# Mutating an antibody Fv against large ribosomal subunit protein mL49

Target, large ribosomal subunit protein mL49: MHNIPVYKDITHGNRQMTVIRKVEGNIWALQKDVEEFLSPQLGRTPITQVNEVTGTLRIKGDFDEQLKAWLLEKGF

Starting Fv, numbered sequentially along each chain: VH: QVQLLESGAELARPGASVKLSCKASGYNFKNSYIQWVRQRPGQGLEWIGAIFLALRTIRYSQKFKGKATLTADTSSSTASMQLSSLASEDSAVYYCARRFFVIDYWGQGTSVTVSS VL: DIQMTQSPSSLSASLGGKVTITCKANQDIDGNVAWYQHKPGKGPRLLIYYASNLKSGISSRFSGSGSGRDYSFSISNLEPEDAATYYCLQYFSKPLTFGGGTKLEIK

Predicted starting complex, target first:
Amino acid sequence: MHNIPVYKDITHGNRQMTVIRKVEGNIWALQKDVEEFLSPQLGRTPITQVNEVTGTLRIKGDFDEQLKAWLLEKGF
Amino acid sequence: QVQLLESGAELARPGASVKLSCKASGYNFKNSYIQWVRQRPGQGLEWIGAIFLALRTIRYSQKFKGKATLTADTSSSTASMQLSSLASEDSAVYYCARRFFVIDYWGQGTSVTVSS
Amino acid sequence: DIQMTQSPSSLSASLGGKVTITCKANQDIDGNVAWYQHKPGKGPRLLIYYASNLKSGISSRFSGSGSGRDYSFSISNLEPEDAATYYCLQYFSKPLTFGGGTKLEIK
Repeated sequence: MHNIPVYKDITHGNRQMTVIRKVEGNIWALQKDVEEFLSPQLGRTPITQVNEVTGTLRIKGDFDEQLKAWLLEKGF
Repeated sequence: QVQLLESGAELARPGASVKLSCKASGYNFKNSYIQWVRQRPGQGLEWIGAIFLALRTIRYSQKFKGKATLTADTSSSTASMQLSSLASEDSAVYYCARRFFVIDYWGQGTSVTVSS
Repeated sequence: DIQMTQSPSSLSASLGGKVTITCKANQDIDGNVAWYQHKPGKGPRLLIYYASNLKSGISSRFSGSGSGRDYSFSISNLEPEDAATYYCLQYFSKPLTFGGGTKLEIK
């Protein structure tokens, strides 16, 4: 997939969220992989939320471009 | 080791354009941002904008839209910023900097002087 | 856009002493604050990221703390080389914004 489904979303209080949509396969494994990718750079585990019904992973923070590049590097 | 080498000082007349360059080495150039930051004499640091090289996404501070144009060439690991319609207010030191999550490495700065 | 109000704008301190600089954001930035040292003729140098994490290779005399909207940066056991201008930067959201800077003089 050349068009990576990573999006920015703004919630209440202008908090930035990064959203990965249309996750196929094991979304809980993706959550773990994203946490392992971001945690060293942030100095903590990022706050994430899985919605299995919509196939959506939400990550607190503005990481859309970093995650797009990371997913592209992994061949997604 | 990460290095950002900026182009040399520029002297320009009002109304002209200049192009500043920033050559990166020592890291994976395409998987990070190159940021551009300005410091006018006696002033603080101002964020101009950024280019994310793998995705070629470009973002500008509203103040610098129409003034700055960002480009990059991944084959030469070089980011560039063109400043157009120069005025005396554009005289400043211009920095390029790398960002993966945070801006962690900076160039030495390029002085631009616009003589009236 | 997020504003970073940095205080004080300048200060003077003695060798061996300690100084504290603050930045206040106009919204919660969840620890996404970095602190930079800037000396004339050089590019800024990253000292602290994510509010309190010391960058590799930076002296432990530098420290940071804070959460929400309120952040602090301290230098202990001041050395002559600490004379510089210090900036906070929020990187929670684009555009990235700097505090106004603090010029530190060592007497």

All structures and binding outcomes here were computed, and none was measured.

## Variant 1: CDR-L3

Relative to the starting design, light-chain Lys94→Arg probably bound about the same. The lysine had formed salt bridges with target Asp62 and Glu65 while lying near the like-charged Lys8. Arginine kept only the Glu65 bridge but escaped Lys8, plausibly an even trade. The starting design remained the parent.

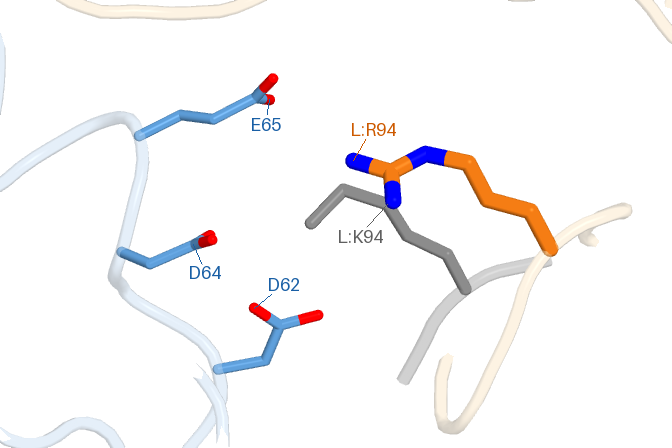
Light-chain Lys94→Arg near target Asp62, Asp64 and Glu65, with the old side chain gray, the new one orange and target residues blue. Throughout, dashed lines are the polar contacts of just the one model drawn; only those that persist from model to model count as bonds in the text.

## Variant 2: CDR-L3

Light-chain Ser93→Lys left the predicted stability of the complex essentially unchanged. Serine had only grazed target Gln16 and Asp62, and lysine merely brushed Gln16, so the added charge found no partner. Small contact shifts elsewhere made no evident net difference, and the mutation was not kept.

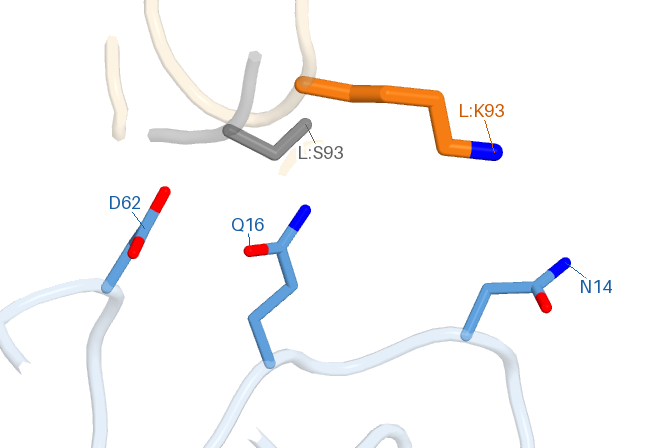
Light-chain Ser93→Lys with target Asn14, Gln16 and Asp62.

## Variant 3: CDR-H3, CDR-L1 and CDR-L3

Judged against the parent, heavy-chain Phe100→Asn with light-chain Gln27→Tyr and Lys94→His conferred diminished predicted binding. The variant could not be placed reliably on the target, leaving only the old contacts to reason from.

Heavy-chain Phe100 had rested against target Phe37 and Gln41, with a backbone hydrogen bond to Gln66, and a small polar asparagine would replace little of that ring's surface. Light-chain Gln27 had been peripheral, whereas histidine at 94, usually neutral, would probably give up lysine's salt bridges. Either the lost ring or the lost charge could have mattered. All three mutations were dropped.

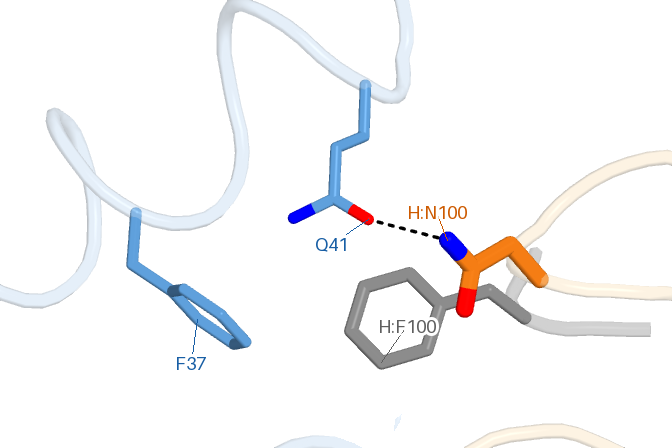
Heavy-chain Phe100→Asn with target Phe37 and Gln41.

## Variant 4: CDR-H3, light-chain framework and CDR-L2

With heavy-chain Phe101→Gly plus light-chain Tyr49→Lys and Tyr50→Phe, predicted affinity decreased, and no dependable binding geometry emerged. Heavy-chain Phe101 had nestled among target Leu38, Gln41, Phe63 and Gln66, where glycine would leave a gap and loosen the loop. Light-chain Tyr50 lost the hydroxyl available for its hydrogen bond to target Arg44, while Tyr49 had made no consistent contact. The damage could not be assigned to one mutation, and the parent stayed.

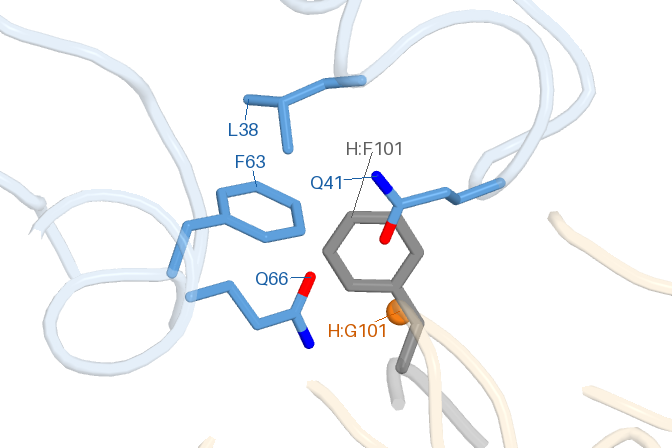
Heavy-chain Phe101→Gly with target Leu38, Gln41, Phe63 and Gln66.

## Variant 5: CDR-L1

The light-chain Asp30→Tyr variant was predicted to bind less strongly than the parent. Aspartate had formed salt bridges with target Arg44 and Lys60. The variant's own orientation was uncertain, but this was a single mutation, and the likely explanation was that a bulky neutral ring suited this basic patch less well than a compact carboxylate. Asp30 was retained.

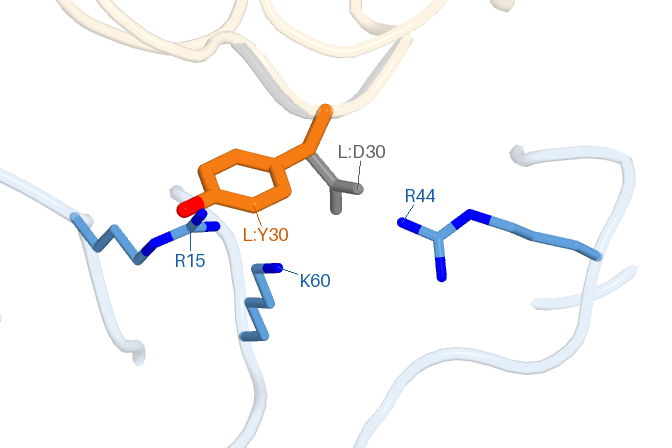
Light-chain Asp30→Tyr, laid onto the parent's pose, with target Arg15, Arg44 and Lys60.

## Variant 6: CDR-H1, CDR-H2 and CDR-L1

The variant combining heavy-chain Asn31→Asp and Thr57→Ser with light-chain Gly31→Lys showed roughly unchanged predicted binding. At heavy-chain position 31, a hydrogen bond to target Glu73 gave way to an encounter between like charges. Heavy-chain Ser57 preserved threonine's hydrogen bond to target Glu65, and light-chain position 31 stayed clear of the target.

Heavy-chain Arg59 also no longer sat close to target Lys8, so one repulsion may have replaced another. Alternatively, the bond to Glu73 was worth little. Nothing was carried forward.

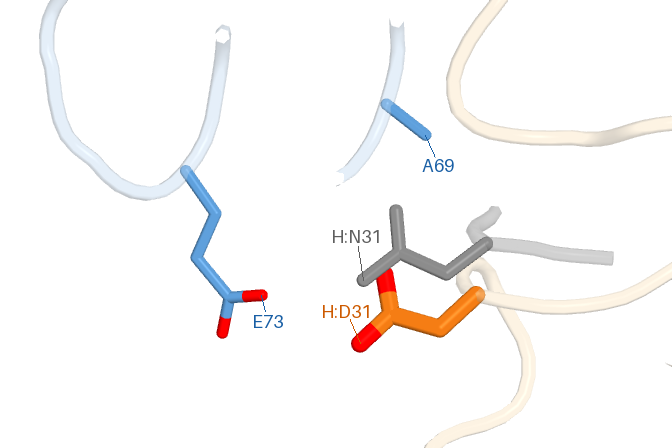
Heavy-chain Asn31→Asp with target Ala69 and Glu73.

## Variant 7: CDR-H1

Relative to the parent, heavy-chain Asn31→Leu probably bound far better. Asparagine had offered a hydrogen bond to target Glu73, whereas leucine settled against Phe37, Ala69 and Glu73 on the target's helices. Covering that partly nonpolar surface was apparently worth much more than a polar bond for which water could compete.

The wider interface adjusted too. Heavy-chain Arg98 gained a hydrogen bond to target Gln41 and light-chain Asp28 a backbone hydrogen bond to target Asn14, while light-chain Tyr50 lost its bond to target Arg44. This variant became the parent.

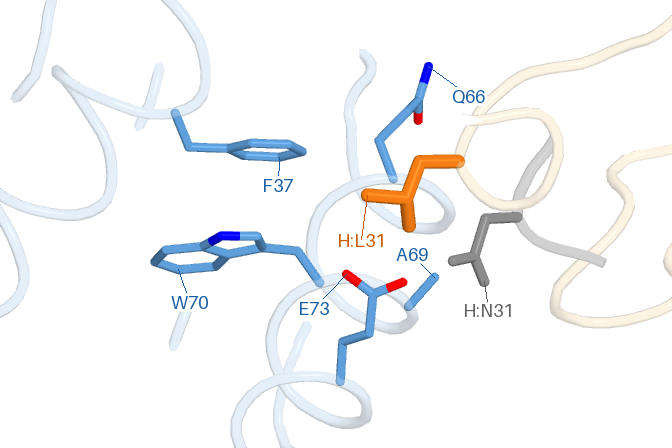
Heavy-chain Asn31→Leu with target Phe37, Gln66, Ala69, Trp70 and Glu73.

## Variant 8: CDR-H3 and CDR-L3

Heavy-chain Phe101→Ser and Val102→Tyr, together with light-chain Phe92→Trp, stabilized the modelled complex. In this parent, heavy-chain Phe101 had lain against target Gln41 and Leu42, and serine only skimmed Leu42 and Phe63. Next door, where valine had made no lasting contact, Tyr102 leaned on target Leu42 and hydrogen-bonded to its backbone. Heavy-chain Phe100 also reached Leu42, so neighboring rings seemed to cover for the one removed.

Light-chain Trp92 kept phenylalanine's contacts with target Asn14 and Gln16, including the backbone hydrogen bond to Gln16, and its larger ring added Arg15. New hydrogen bonds also joined heavy-chain Asn28 to target Glu73 and light-chain Tyr49 to the backbone of target Gly43. No single mutation could be credited, and all three entered the new parent.

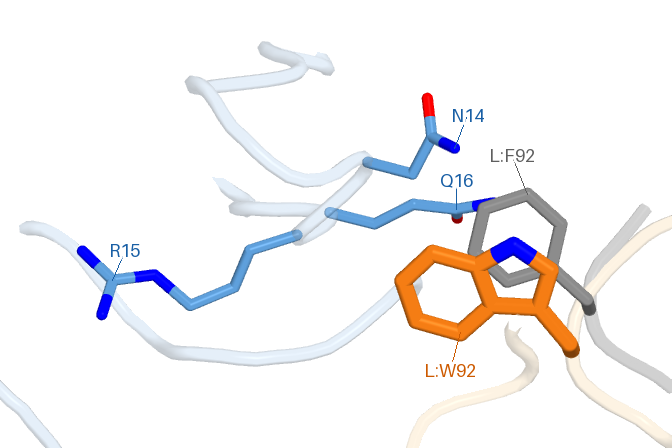
Light-chain Phe92→Trp with target Asn14, Arg15 and Gln16.

## Variant 9: CDR-H2 and CDR-L3

Judged against that parent, heavy-chain Leu53→Pro with light-chain Tyr91→His conferred improved predicted binding. Neither position touched the target consistently before or after, so the contacts did not explain the gain. Proline might have stiffened CDR-H2, or histidine might have altered how CDR-L3 sat, but both ideas were speculative. The pair was carried forward.

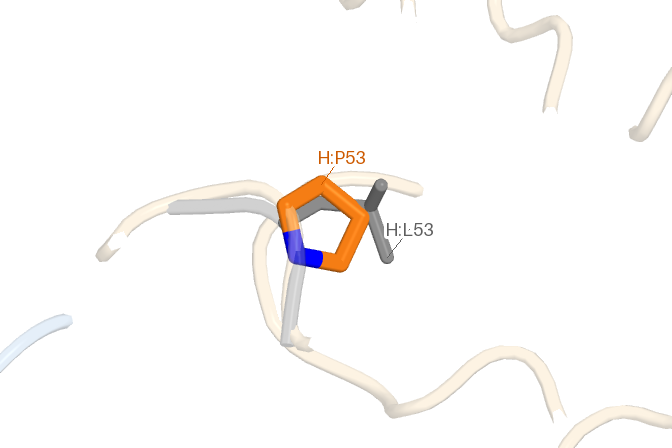
Heavy-chain Leu53→Pro, with no target residue close enough to be drawn.

## Variant 10: CDR-L3

With light-chain Lys94→Arg on the updated parent, predicted affinity was about matched. Both residues formed a salt bridge with target Asp62, and arginine also approached the like-charged Lys8. A positive charge seemed to be sufficient here, with nothing gained from the larger head group. Lysine stayed.

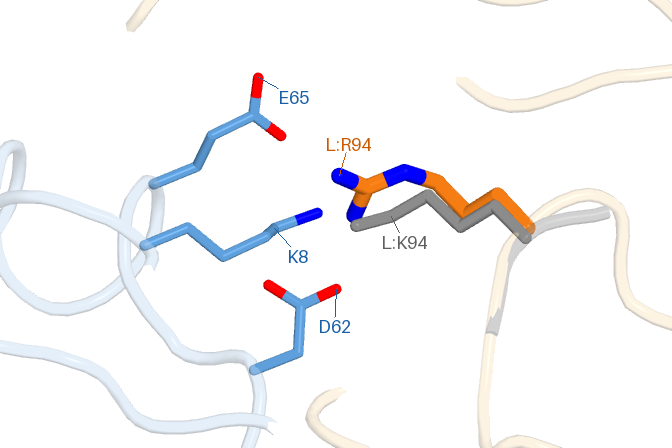
Light-chain Lys94→Arg with target Lys8, Asp62 and Glu65.

## Variant 11: CDR-H2, CDR-H3 and CDR-L2

The variant carrying heavy-chain Thr57→Val and Tyr102→His plus light-chain Tyr50→Phe was predicted to bind less strongly. Heavy-chain Val57, similar in shape to threonine, still touched target Glu65 but could not hydrogen-bond to it. Heavy-chain His102 lost the bond to the backbone of target Leu42 and scarcely reached that residue.

Light-chain Phe50 kept tyrosine's contact with target Arg44 and added Leu42. Elsewhere, heavy-chain Leu31 reached target Trp70, while heavy-chain Tyr33 stopped leaning on Glu65. The lost hydrogen bonds plausibly outweighed the extra nonpolar contact, and the set was discarded.

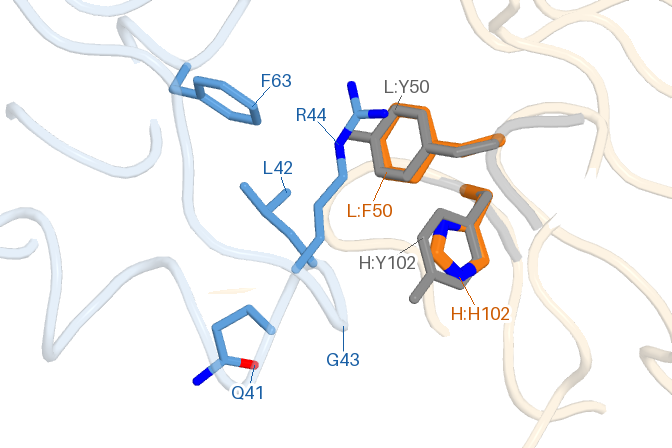
Light-chain Tyr50→Phe and heavy-chain Tyr102→His with target Gln41, Leu42, Gly43, Arg44 and Phe63.

## Variant 12: CDR-H1, CDR-H2 and light-chain framework

The variant with heavy-chain Leu31→Tyr and Leu55→Phe and light-chain Tyr49→Ser showed reduced predicted binding. Both new heavy-chain rings touched more of the target. Tyr31 kept Phe37 and Ala69, added Trp70 and hydrogen-bonded to Glu73, while Phe55 extended leucine's contacts with Glu65, Lys68 and Ala69 to Met1 and Leu72.

However, light-chain Ser49 gave up tyrosine's packing and hydrogen bond at target Gly43. Heavy-chain Asn28 lost its bond to target Glu73, and heavy-chain Arg59 lost its salt bridge with target Glu65. Broader contact apparently did not make up for these polar links, although which mutation was responsible remained open. The parent stayed.

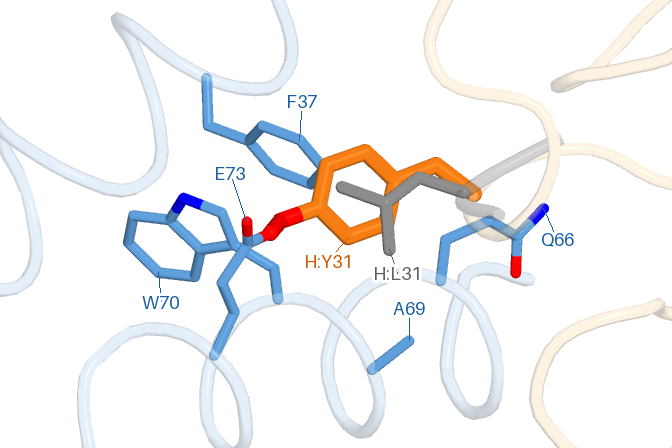
Heavy-chain Leu31→Tyr with target Phe37, Gln66, Ala69, Trp70 and Glu73.

## Variant 13: CDR-H2 and CDR-L3

Relative to the parent, heavy-chain Arg56→Gly with light-chain Lys94→Arg probably bound the same. Heavy-chain position 56 had no regular target partner with either residue. Light-chain Arg94 again kept the salt bridge to target Asp62 and came near Lys8. Since that mutation had been neutral alone, the Arg56 side chain appeared dispensable. Neither mutation was adopted.

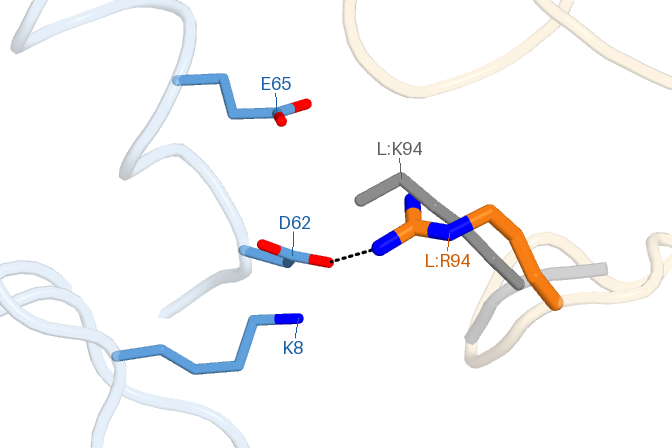
Light-chain Lys94→Arg with target Lys8, Asp62 and Glu65.

## Variant 14: CDR-H1 and CDR-L3

Heavy-chain Ser32→Phe with light-chain Lys94→Arg left the modelled complex about as stable as before. Unlike serine, heavy-chain Phe32 reached target Gln41, but heavy-chain Arg98 lost its hydrogen bond to that same residue, and heavy-chain Tyr33 lost its packing against target Glu65. Light-chain Arg94 maintained the bridge to target Asp62. The new ring seemed to swap one interaction for others, and the parent was unchanged.

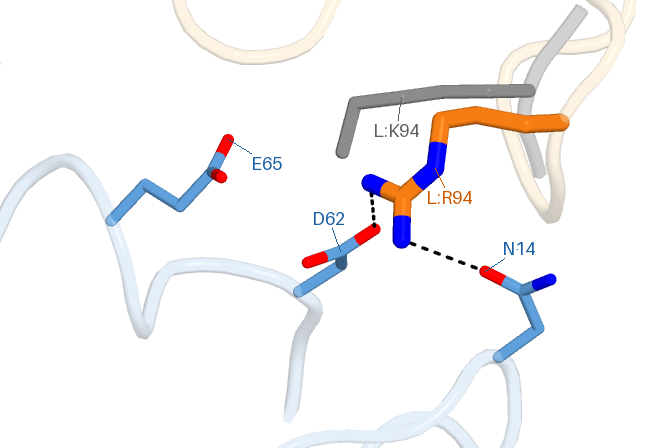
Light-chain Lys94→Arg with target Asn14, Asp62 and Glu65.

## Variant 15: CDR-H1

Judged against the parent, heavy-chain Asn28→Arg conferred no appreciable change in predicted binding. The hydrogen bond to target Glu73 became a salt bridge. Such a pair can add little when the charges must shed water and a long side chain must hold still, which may have been the case here. Asn28 was kept.

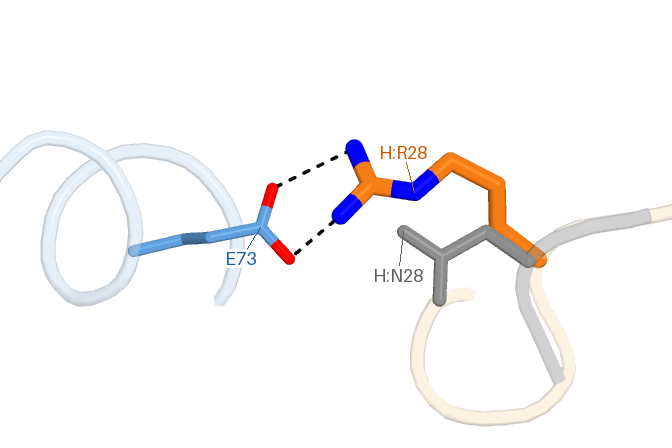
Heavy-chain Asn28→Arg with target Glu73.

## Variant 16: CDR-H1 and CDR-H2

With heavy-chain Leu31→Tyr, Phe52→Arg and Thr57→Asn, predicted affinity decreased sharply, and the variant had no trustworthy placement on the target. In the parent, Leu31 had covered target Phe37 and Ala69, Phe52 had lain across target Glu65, Gln66 and Ala69, and Thr57 had hydrogen-bonded to Glu65.

Tyr31 had still allowed a defined complex in variant 12, which cast some suspicion on the CDR-H2 mutations. Despite the nearby glutamate, a flexible, charged arginine might have been a poor substitute for a flat ring against the helix. No variant isolated that effect, and all three mutations were dropped.

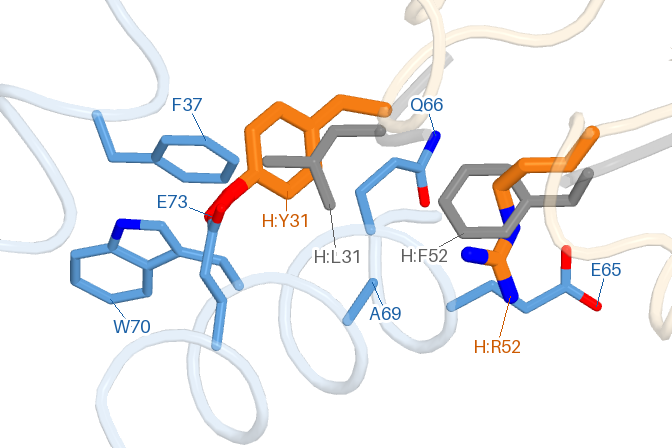
Heavy-chain Leu31→Tyr and Phe52→Arg with target Phe37, Glu65, Gln66, Ala69, Trp70 and Glu73.

## Variant 17: CDR-H1

The heavy-chain Lys30→Arg variant was predicted to bind about as strongly as the parent. Lysine had only just reached target Glu73, and arginine formed a salt bridge with it. As at heavy-chain position 28, pairing a charge with this glutamate brought no evident benefit, so the mutation was not kept.

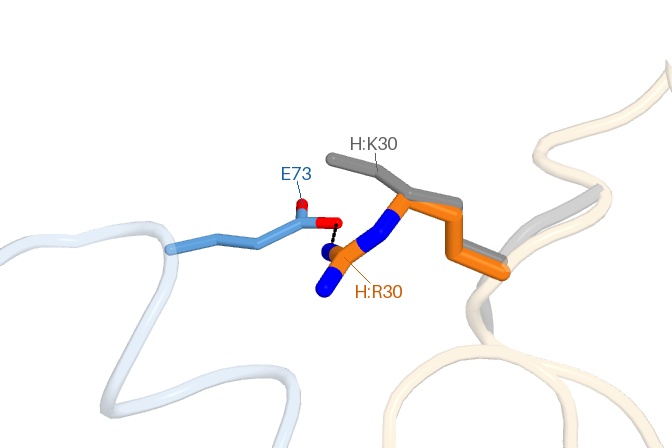
Heavy-chain Lys30→Arg with target Glu73.

## The best design and what mL49 wants from a binder

The best design was variant 9: VH: QVQLLESGAELARPGASVKLSCKASGYNFKLSYIQWVRQRPGQGLEWIGAIFPALRTIRYSQKFKGKATLTADTSSSTASMQLSSLASEDSAVYYCARRFSYIDYWGQGTSVTVSS VL: DIQMTQSPSSLSASLGGKVTITCKANQDIDGNVAWYQHKPGKGPRLLIYYASNLKSGISSRFSGSGSGRDYSFSISNLEPEDAATYYCLQHWSKPLTFGGGTKLEIK

It carried heavy-chain Asn31→Leu, Leu53→Pro, Phe101→Ser and Val102→Tyr, and light-chain Tyr91→His and Phe92→Trp. It was predicted to bind far better than the starting Fv, with a confidently modelled interface.

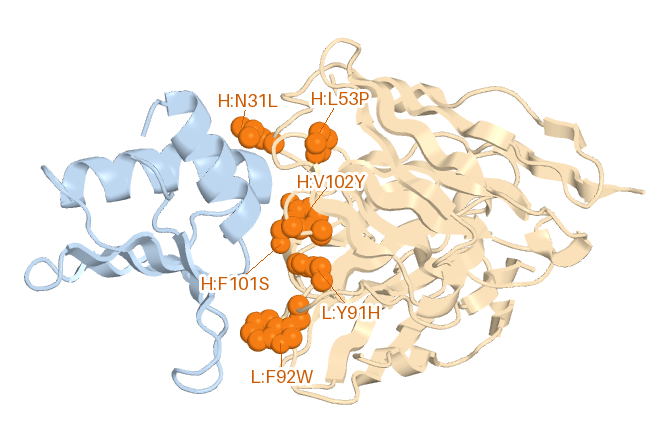
The whole final complex, with the target pale blue, the binder pale orange and side chains that differ from the start shown as orange spheres.

The predictions favored nonpolar cover on the target's helices, most clearly leucine at heavy-chain 31 against target Phe37 and Ala69. The best design also placed heavy-chain Phe52 and Leu55 along the helix bearing target Glu65 and Ala69, and heavy-chain Phe100 among target Phe37, Leu38, Gln41, Leu42, Phe63 and Gln66. With support only from combined mutations, they favored tyrosines at heavy-chain 102 and light-chain 49 for the backbone of target Leu42 and Gly43, and tryptophan at light-chain 92 beside target Arg15 and Gln16.

Among polar contacts, they favored aspartate at light-chain 30 facing target Lys60, and either lysine or arginine at light-chain 94 facing target Asp62. Target Glu65 appeared best served by hydroxyls at heavy-chain 33 and 57 and the charge of heavy-chain Arg59.

They argued against swapping light-chain Asp30 for a bulky neutral residue and, less directly, against removing interface rings without a replacement or adding bulk at the expense of established polar bonds. Extra salt bridges to target Glu73 offered no predicted gain.